# Nanobody design against an AMP-dependent synthetase and ligase

The target is an AMP-dependent synthetase and ligase from Alphaproteobacteria, possibly a single domain of it. The site spans helices, loops and a strand, and is rich in acidic side chains.

Target sequence: MIQIELYTNNQDEYAELFESVFNFKPIEEKPGWRQLRHPTYFDIMLFSPPPDKSGQSEFLLPKPGEGGKGIEVVICVKELANLRDAVIDRGFECSEIRHPPWGGVEFLFKLEEGYLFRVKQPPTFAE

Starting nanobody, 113 residues: QVQLQESGGGLVQPGGSLRLSCAASGTTIDRKKMGWYRQAPGKERELVASIRGRDITKYAESVEGRFTISRDNVKNTLYLQMNSLKPEDTAMYYCRDHYSNSWGQGTQVTVSS

The predicted pose of the binder on its target:
Amino acid sequence: MIQIELYTNNQDEYAELFESVFNFKPIEEKPGWRQLRHPTYFDIMLFSPPPDKSGQSEFLLPKPGEGGKGIEVVICVKELANLRDAVIDRGFECSEIRHPPWGGVEFLFKLEEGYLFRVKQPPTFAE
Amino acid sequence: QVQLQESGGGLVQPGGSLRLSCAASGTTIDRKKMGWYRQAPGKERELVASIRGRDITKYAESVEGRFTISRDNVKNTLYLQMNSLKPEDTAMYYCRDHYSNSWGQGTQVTVSS
Repeated sequence: MIQIELYTNNQDEYAELFESVFNFKPIEEKPGWRQLRHPTYFDIMLFSPPPDKSGQSEFLLPKPGEGGKGIEVVICVKELANLRDAVIDRGFECSEIRHPPWGGVEFLFKLEEGYLFRVKQPPTFAE
Repeated sequence: QVQLQESGGGLVQPGGSLRLSCAASGTTIDRKKMGWYRQAPGKERELVASIRGRDITKYAESVEGRFTISRDNVKNTLYLQMNSLKPEDTAMYYCRDHYSNSWGQGTQVTVSS
């Protein structure tokens, strides 16, 4: 089981997105914490770090746009149709839909902190 | 480059109303997460209202029921309708585009008896 933890104060709107658009199920909720699970993708944890008054915290909330550099999370879906519009309708920015020459269809979306997600419907043979 | 220009602030008596506007350029605000913040003297800047998607809104408890955030996608303009104003609403009000982390210059709202 892969678990991906994101530092954010936007737990409620991100949980709503993953639950309603990507069919994640809630596992745990408490102040400053959400854990969601998809049976085939991964767990996503949404953690609100405490304010860093000392400059010594191990948990640093990135400023908007400064997080998630050099990584993307790829969600491979069976059916991409309508997912881009559903993500946009919840207030998230998405790329245009791409049709790579090797097959499949995909788009990107990004969280306020900069965390990048790719939604991909691979060709039938992709593993 | 994203630019946000607030307007509509002023002096008003308690119980009065104001409508703030935030004209956006360099981005399209349709369905984007946008917000109004305020900062009173000696206090930290706080969220007043936000809107995302078609009309998913969130309000600070202190303004719920009195303030309404909205937008006009044709004019690319964000609004804050402020009713039943109280002296505690006195602050500089700022418009924010959450994804670019862009802020306007602010517009002053003063509610005085």

Numbering runs sequentially along each chain rather than by an antibody scheme. Initially, the binder's Arg31, Lys32, Lys33, Arg52 and Arg96 form salt bridges across the target's Glu13, Glu16, Asp89, Glu93 and Glu112. All structures and binding changes here are computational predictions, not observations.

## Step 1: glycine 53 to proline

The binder's Gly53, in CDR2, grazes target residues Ile88 through Gly91. The binder with proline is predicted to be a far weaker hit than the starting design, which stays. No reliable pose emerges; perhaps proline's rigid backbone is hard to accommodate in this sequence context.

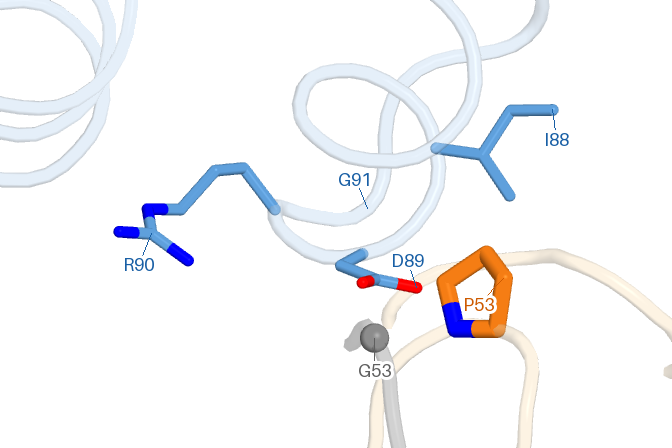
Glycine 53 to proline, with the old residue gray, the new one orange and target residues Ile88 through Gly91 blue. In every panel, a dashed line is a polar contact in that particular model; the text counts only contacts that most of the models share.

## Step 2: arginine 54 to isoleucine

Arg54, also in CDR2, only brushes the target's Asp89. What isoleucine does is boost predicted binding, and it is carried forward. Ile54 rests against Asp89 and their backbones form a hydrogen bond, while the binder's Lys32 gains packing against target Glu93. The shorter, branched side chain may let the loop settle closer.

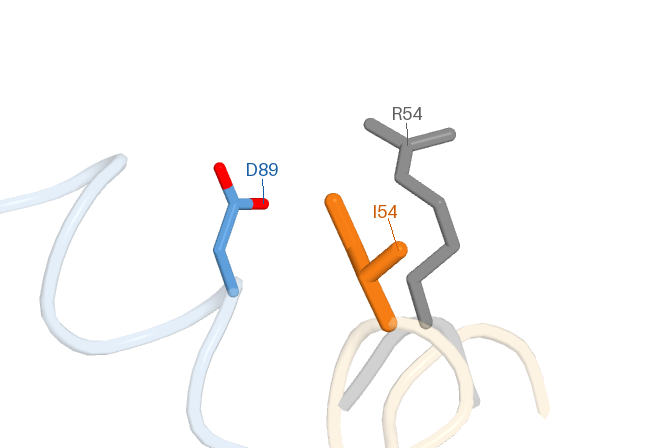
Arginine 54 to isoleucine, beside target Asp89.

## Step 3: glycine 53 to proline, histidine 98 to tyrosine, tyrosine 99 to tryptophan

Gly53 still skims the target's Ile88 through Gly91. In CDR3, His98 touches and hydrogen-bonds to target Glu112, and Tyr99 lies against target Phe92, Glu93, Leu111 and Glu112. This variant is predicted to outperform the best design so far, and all three substitutions stay.

The binder repositions. Pro53 meets target Gly91 through Glu93, Trp99 covers target Glu93 through Ser95 and Leu108 through Lys110, and Tyr98 has no lasting contact. The binder's Arg31 and Lys33 lose salt bridges to Asp89 and Glu13, respectively, but Lys33 gains a backbone hydrogen bond to target Glu93. Binder Arg52 hydrogen-bonds to the target's Gly91 backbone and moves its packing from Glu13 to Glu112. Proline's value apparently depends on the surrounding substitutions, though none can be credited alone.

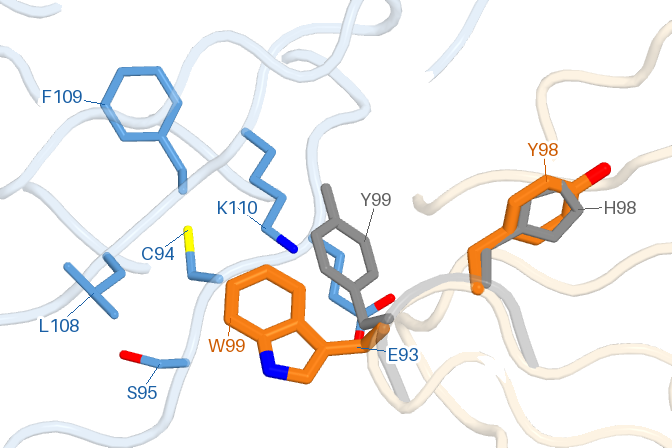
Tyrosine 99 to tryptophan and histidine 98 to tyrosine, with the old binder overlaid on the new pose, near target Glu93 through Ser95 and Leu108 through Lys110.

## Step 4: isoleucine 56 to arginine

Ile56, in CDR2, lightly touches target Arg90 and Gly91. The binder with arginine is a weaker predicted hit, so isoleucine stays. Arg56 gains a salt bridge with target Glu13, so the contacts do not explain the loss.

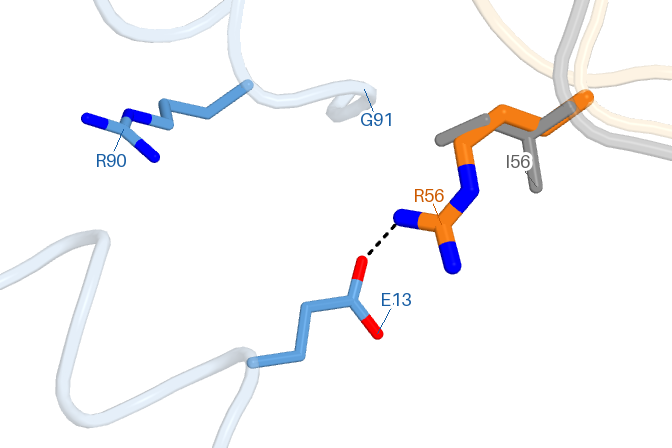
Isoleucine 56 to arginine, with target Glu13, Arg90 and Gly91.

## Step 5: threonine 28 to glutamate, proline 53 to glycine, isoleucine 56 to arginine

Thr28, in CDR1, has no persistent contact; Pro53 sits against target Gly91 through Glu93, and Ile56 grazes target Arg90 and Gly91. Together these substitutions sharply reduce predicted binding and are dropped.

The pose moves, restoring several starting contacts and losing the hydrogen bonds gained in step 3. Gly53 makes only faint contact, and Arg56 pairs with target Glu16 but approaches the like-charged Arg90. Lost proline packing plausibly contributes.

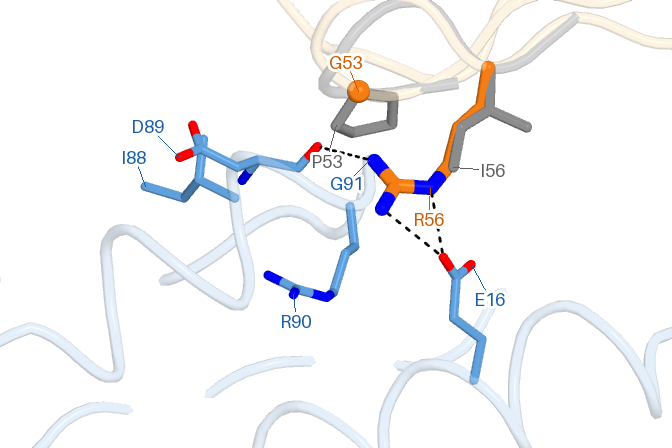
Proline 53 to glycine and isoleucine 56 to arginine, with the old binder overlaid on the new pose, near target Glu16 and Ile88 through Gly91.

## Step 6: aspartate 55 to asparagine

Asp55, in CDR2, has no regular target partner. The binder carrying asparagine roughly matches the best design so far in predicted binding and is not adopted. Asn55 finds no partner either, suggesting this charge matters little.

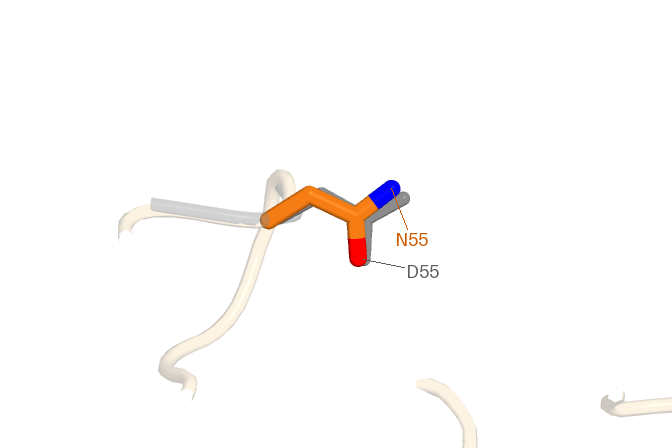
Aspartate 55 to asparagine, with no target residue near enough to draw.

## Step 7: isoleucine 29 to leucine, methionine 34 to valine

Neither CDR1 residue consistently touches the target. The binder with both substitutions is a comparable predicted hit, and the originals remain. The replacements also stay out of the interface and preserve hydrophobic character, which may explain the tolerance.

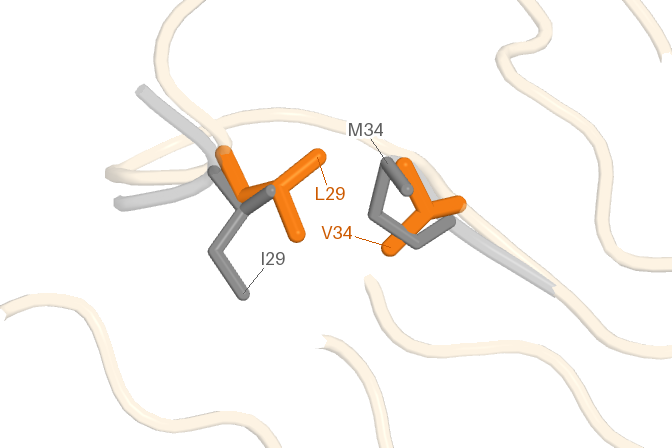
Isoleucine 29 to leucine and methionine 34 to valine, with no target residue in drawing range.

## Step 8: arginine 52 to leucine

Arg52, in CDR2, forms salt bridges with target Glu13 and Glu112, leans on the latter and hydrogen-bonds to the Gly91 backbone. What leucine does is greatly reduce predicted binding, so arginine stays. No dependable pose results, probably because leucine offers neither charge nor side-chain hydrogen bonds.

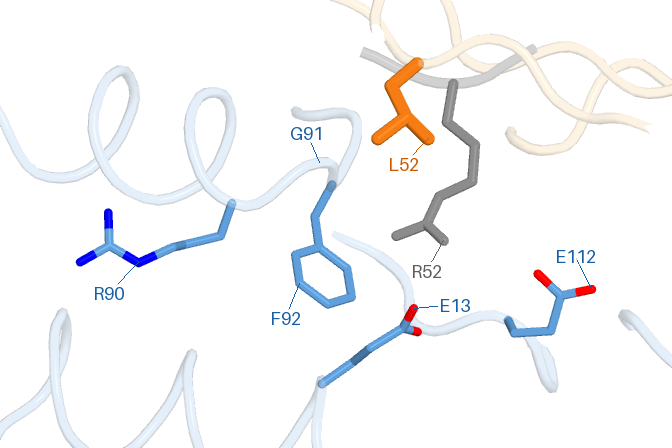
Arginine 52 to leucine, among target Glu13, Arg90 through Phe92 and Glu112.

## Step 9: lysine 32 to leucine

Lys32, in CDR1, lies along target Glu93 and forms a salt bridge with it. The binder carrying leucine is predicted to underperform by a wide margin and is set aside. Leu32 merely brushes target Glu93 and Cys94. New backbone hydrogen bonds, from binder Arg31 to Cys94 and binder Trp99 to Lys110, apparently cannot offset the lost charge pair.

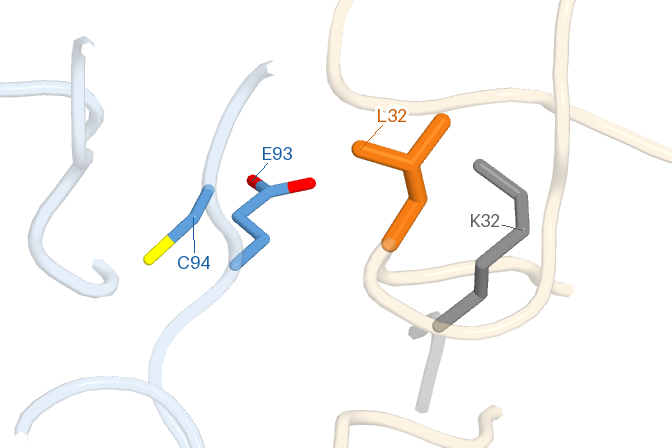
Lysine 32 to leucine, beside target Glu93 and Cys94.

## Step 10: lysine 32 to arginine, proline 53 to serine

Lys32 pairs with target Glu93, while Pro53 rests on target Gly91 through Glu93. This binder is a far weaker predicted hit, and neither substitution is kept. It cannot be placed reliably. Preserving the positive charge is insufficient here, though either change could be responsible.

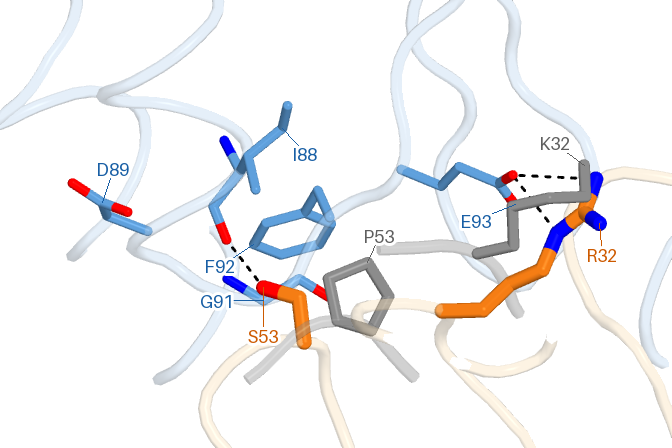
Proline 53 to serine and lysine 32 to arginine, near target Ile88, Asp89 and Gly91 through Glu93.

## Step 11: proline 53 to threonine

Pro53 nestles against the target's Gly91 through Glu93 loop. Threonine cuts predicted binding steeply, so proline remains. No trustworthy pose emerges. This isolated change suggests that the current design relies on proline's ring packing, its backbone restraint, or both.

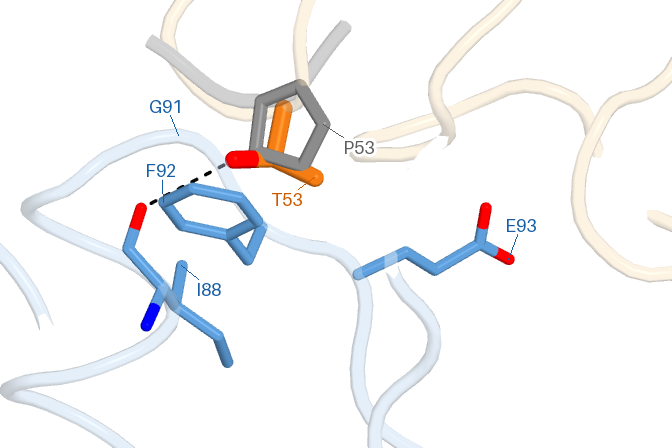
Proline 53 to threonine, with target Ile88 and Gly91 through Glu93.

## Step 12: proline 53 to glycine, isoleucine 54 to arginine, isoleucine 56 to arginine

Pro53 contacts that same target loop, Ile54 rests on target Asp89 and Gly91, and Ile56 skims target Arg90 and Gly91. The variant is predicted to fall far short of the best design so far and is discarded.

The pose shifts much as in step 5, losing the same hydrogen bonds. Arg54 and Arg56 form salt bridges with target Asp89 and Glu16, respectively; Arg56 also hydrogen-bonds to the Asp89 backbone but nears the positive Arg90. Extra charge pairs seem a poor exchange for close loop packing.

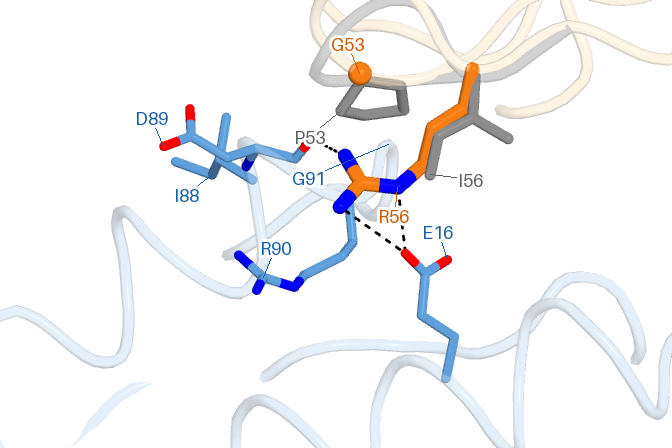
Proline 53 to glycine and isoleucine 56 to arginine, with the old binder superimposed on the new pose, beside target Glu16 and Ile88 through Gly91.

## Step 13: lysine 32 to histidine, proline 53 to glutamine

Lys32 and Pro53 both touch target Glu93, with proline also covering Gly91 and Phe92. The resulting binder is a far weaker predicted hit and is dropped. Its pose is uncertain. Mostly neutral histidine may forfeit the salt bridge and glutamine lacks proline's rigidity, but their effects are not separated.

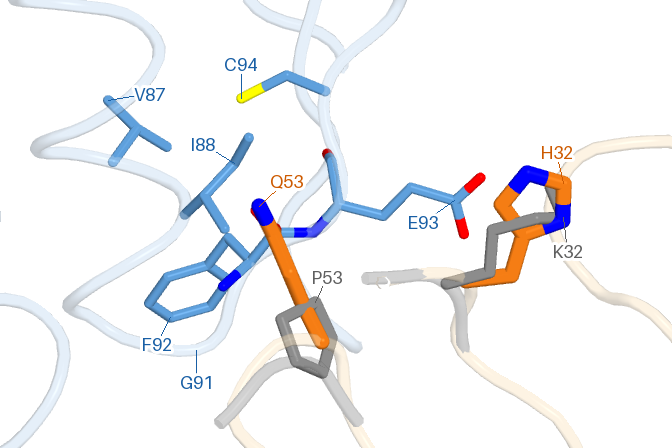
Proline 53 to glutamine and lysine 32 to histidine, with the variant overlaid on the earlier pose, near target Val87, Ile88 and Gly91 through Cys94.

## Step 14: lysine 33 to asparagine, asparagine 101 to aspartate

Lys33, in CDR1, makes a backbone hydrogen bond to target Glu93 and a salt bridge with Glu112. Asn101, in CDR3, has no stable contact. What the pair does is boost predicted binding, and both are carried forward.

Asn33 keeps the backbone bond. Binder Lys58 now lies against target Glu112 and hydrogen-bonds to Asn10, while binder Arg52 transfers its packing from Glu112 to Phe92. Shortening residue 33 may make room for Lys58, although Asp101 could also contribute.

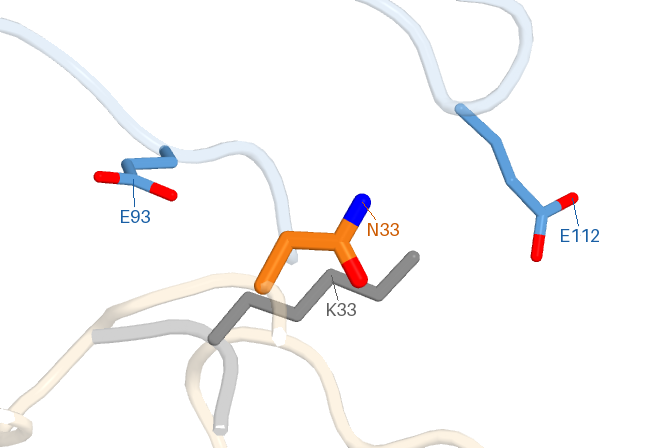
Lysine 33 to asparagine, with target Glu93 and Glu112.

## Step 15: lysine 32 to arginine, isoleucine 54 to lysine, tryptophan 99 to valine

Lys32 pairs with target Glu93, Ile54 touches target Asp89 and Gly91, and Trp99 spans target Glu93 through Ser95 and Leu108 through Lys110. The binder carrying these substitutions is predicted to underperform heavily, and none is retained. Without a credible pose, the loss cannot be traced to particular contacts.

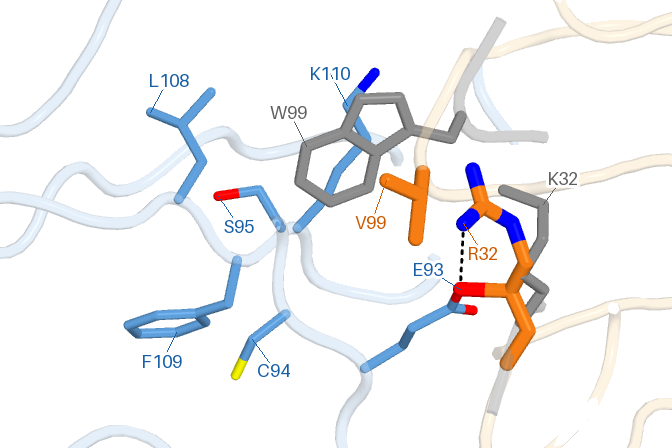
Tryptophan 99 to valine and lysine 32 to arginine, near target Glu93 through Ser95 and Leu108 through Lys110.

## Step 16: tryptophan 99 to valine

Trp99 covers that same target loop and strand, with a backbone hydrogen bond to Lys110. The binder with valine is a far weaker predicted hit, so tryptophan stays. No convincing pose is found; valine is probably too small to span the surface that the indole ring covers.

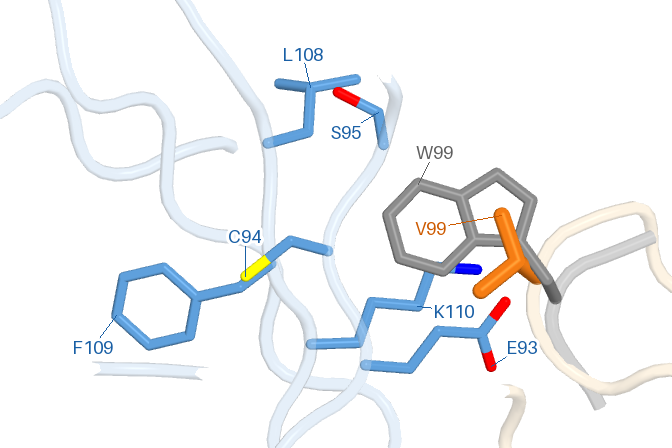
Tryptophan 99 to valine, beside target Glu93 through Ser95 and Leu108 through Lys110.

## The resulting design

The best design overall comes from step 14: QVQLQESGGGLVQPGGSLRLSCAASGTTIDRKNMGWYRQAPGKERELVASIRPIDITKYAESVEGRFTISRDNVKNTLYLQMNSLKPEDTAMYYCRDYWSDSWGQGTQVTVSS

It carries Asn33, Pro53, Ile54, Tyr98, Trp99 and Asp101, and is predicted to bind far better than the start, with a confidently modelled interface.

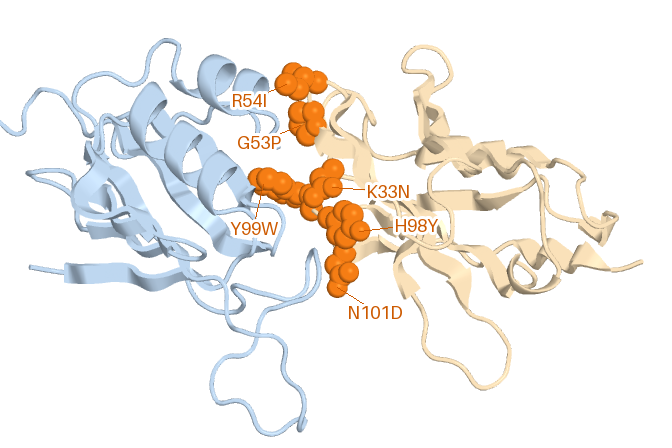
The whole complex, with the target pale blue, the binder pale orange and substituted side chains as orange spheres.

## What this target wants

The predictions favor a binder fitted closely around the target's Gly91 through Ser95 loop: rigid proline at binder position 53, branched hydrophobic isoleucine at 54, and a large aromatic at 99 reaching the neighboring strand. These are best kept together, since proline alone fares poorly in the starting design.

They also favor well-placed positive charges: binder Lys32 at target Glu93, and binder Arg52 at target Glu13 and the Gly91 backbone. In support, binder Asn33 makes a backbone hydrogen bond, Lys58 and Arg96 pair with target Glu112 and Glu66, and Tyr98 rests on target Pro64 and Gly65.

Binder positions 29, 34 and 55 appear to tolerate the conservative changes tried. The predictions argue against leucine at 32 or 52, replacing Pro53, shrinking Trp99 to valine, and arginine at 56. Even on this acidic site, an extra salt bridge does not ensure stronger predicted binding.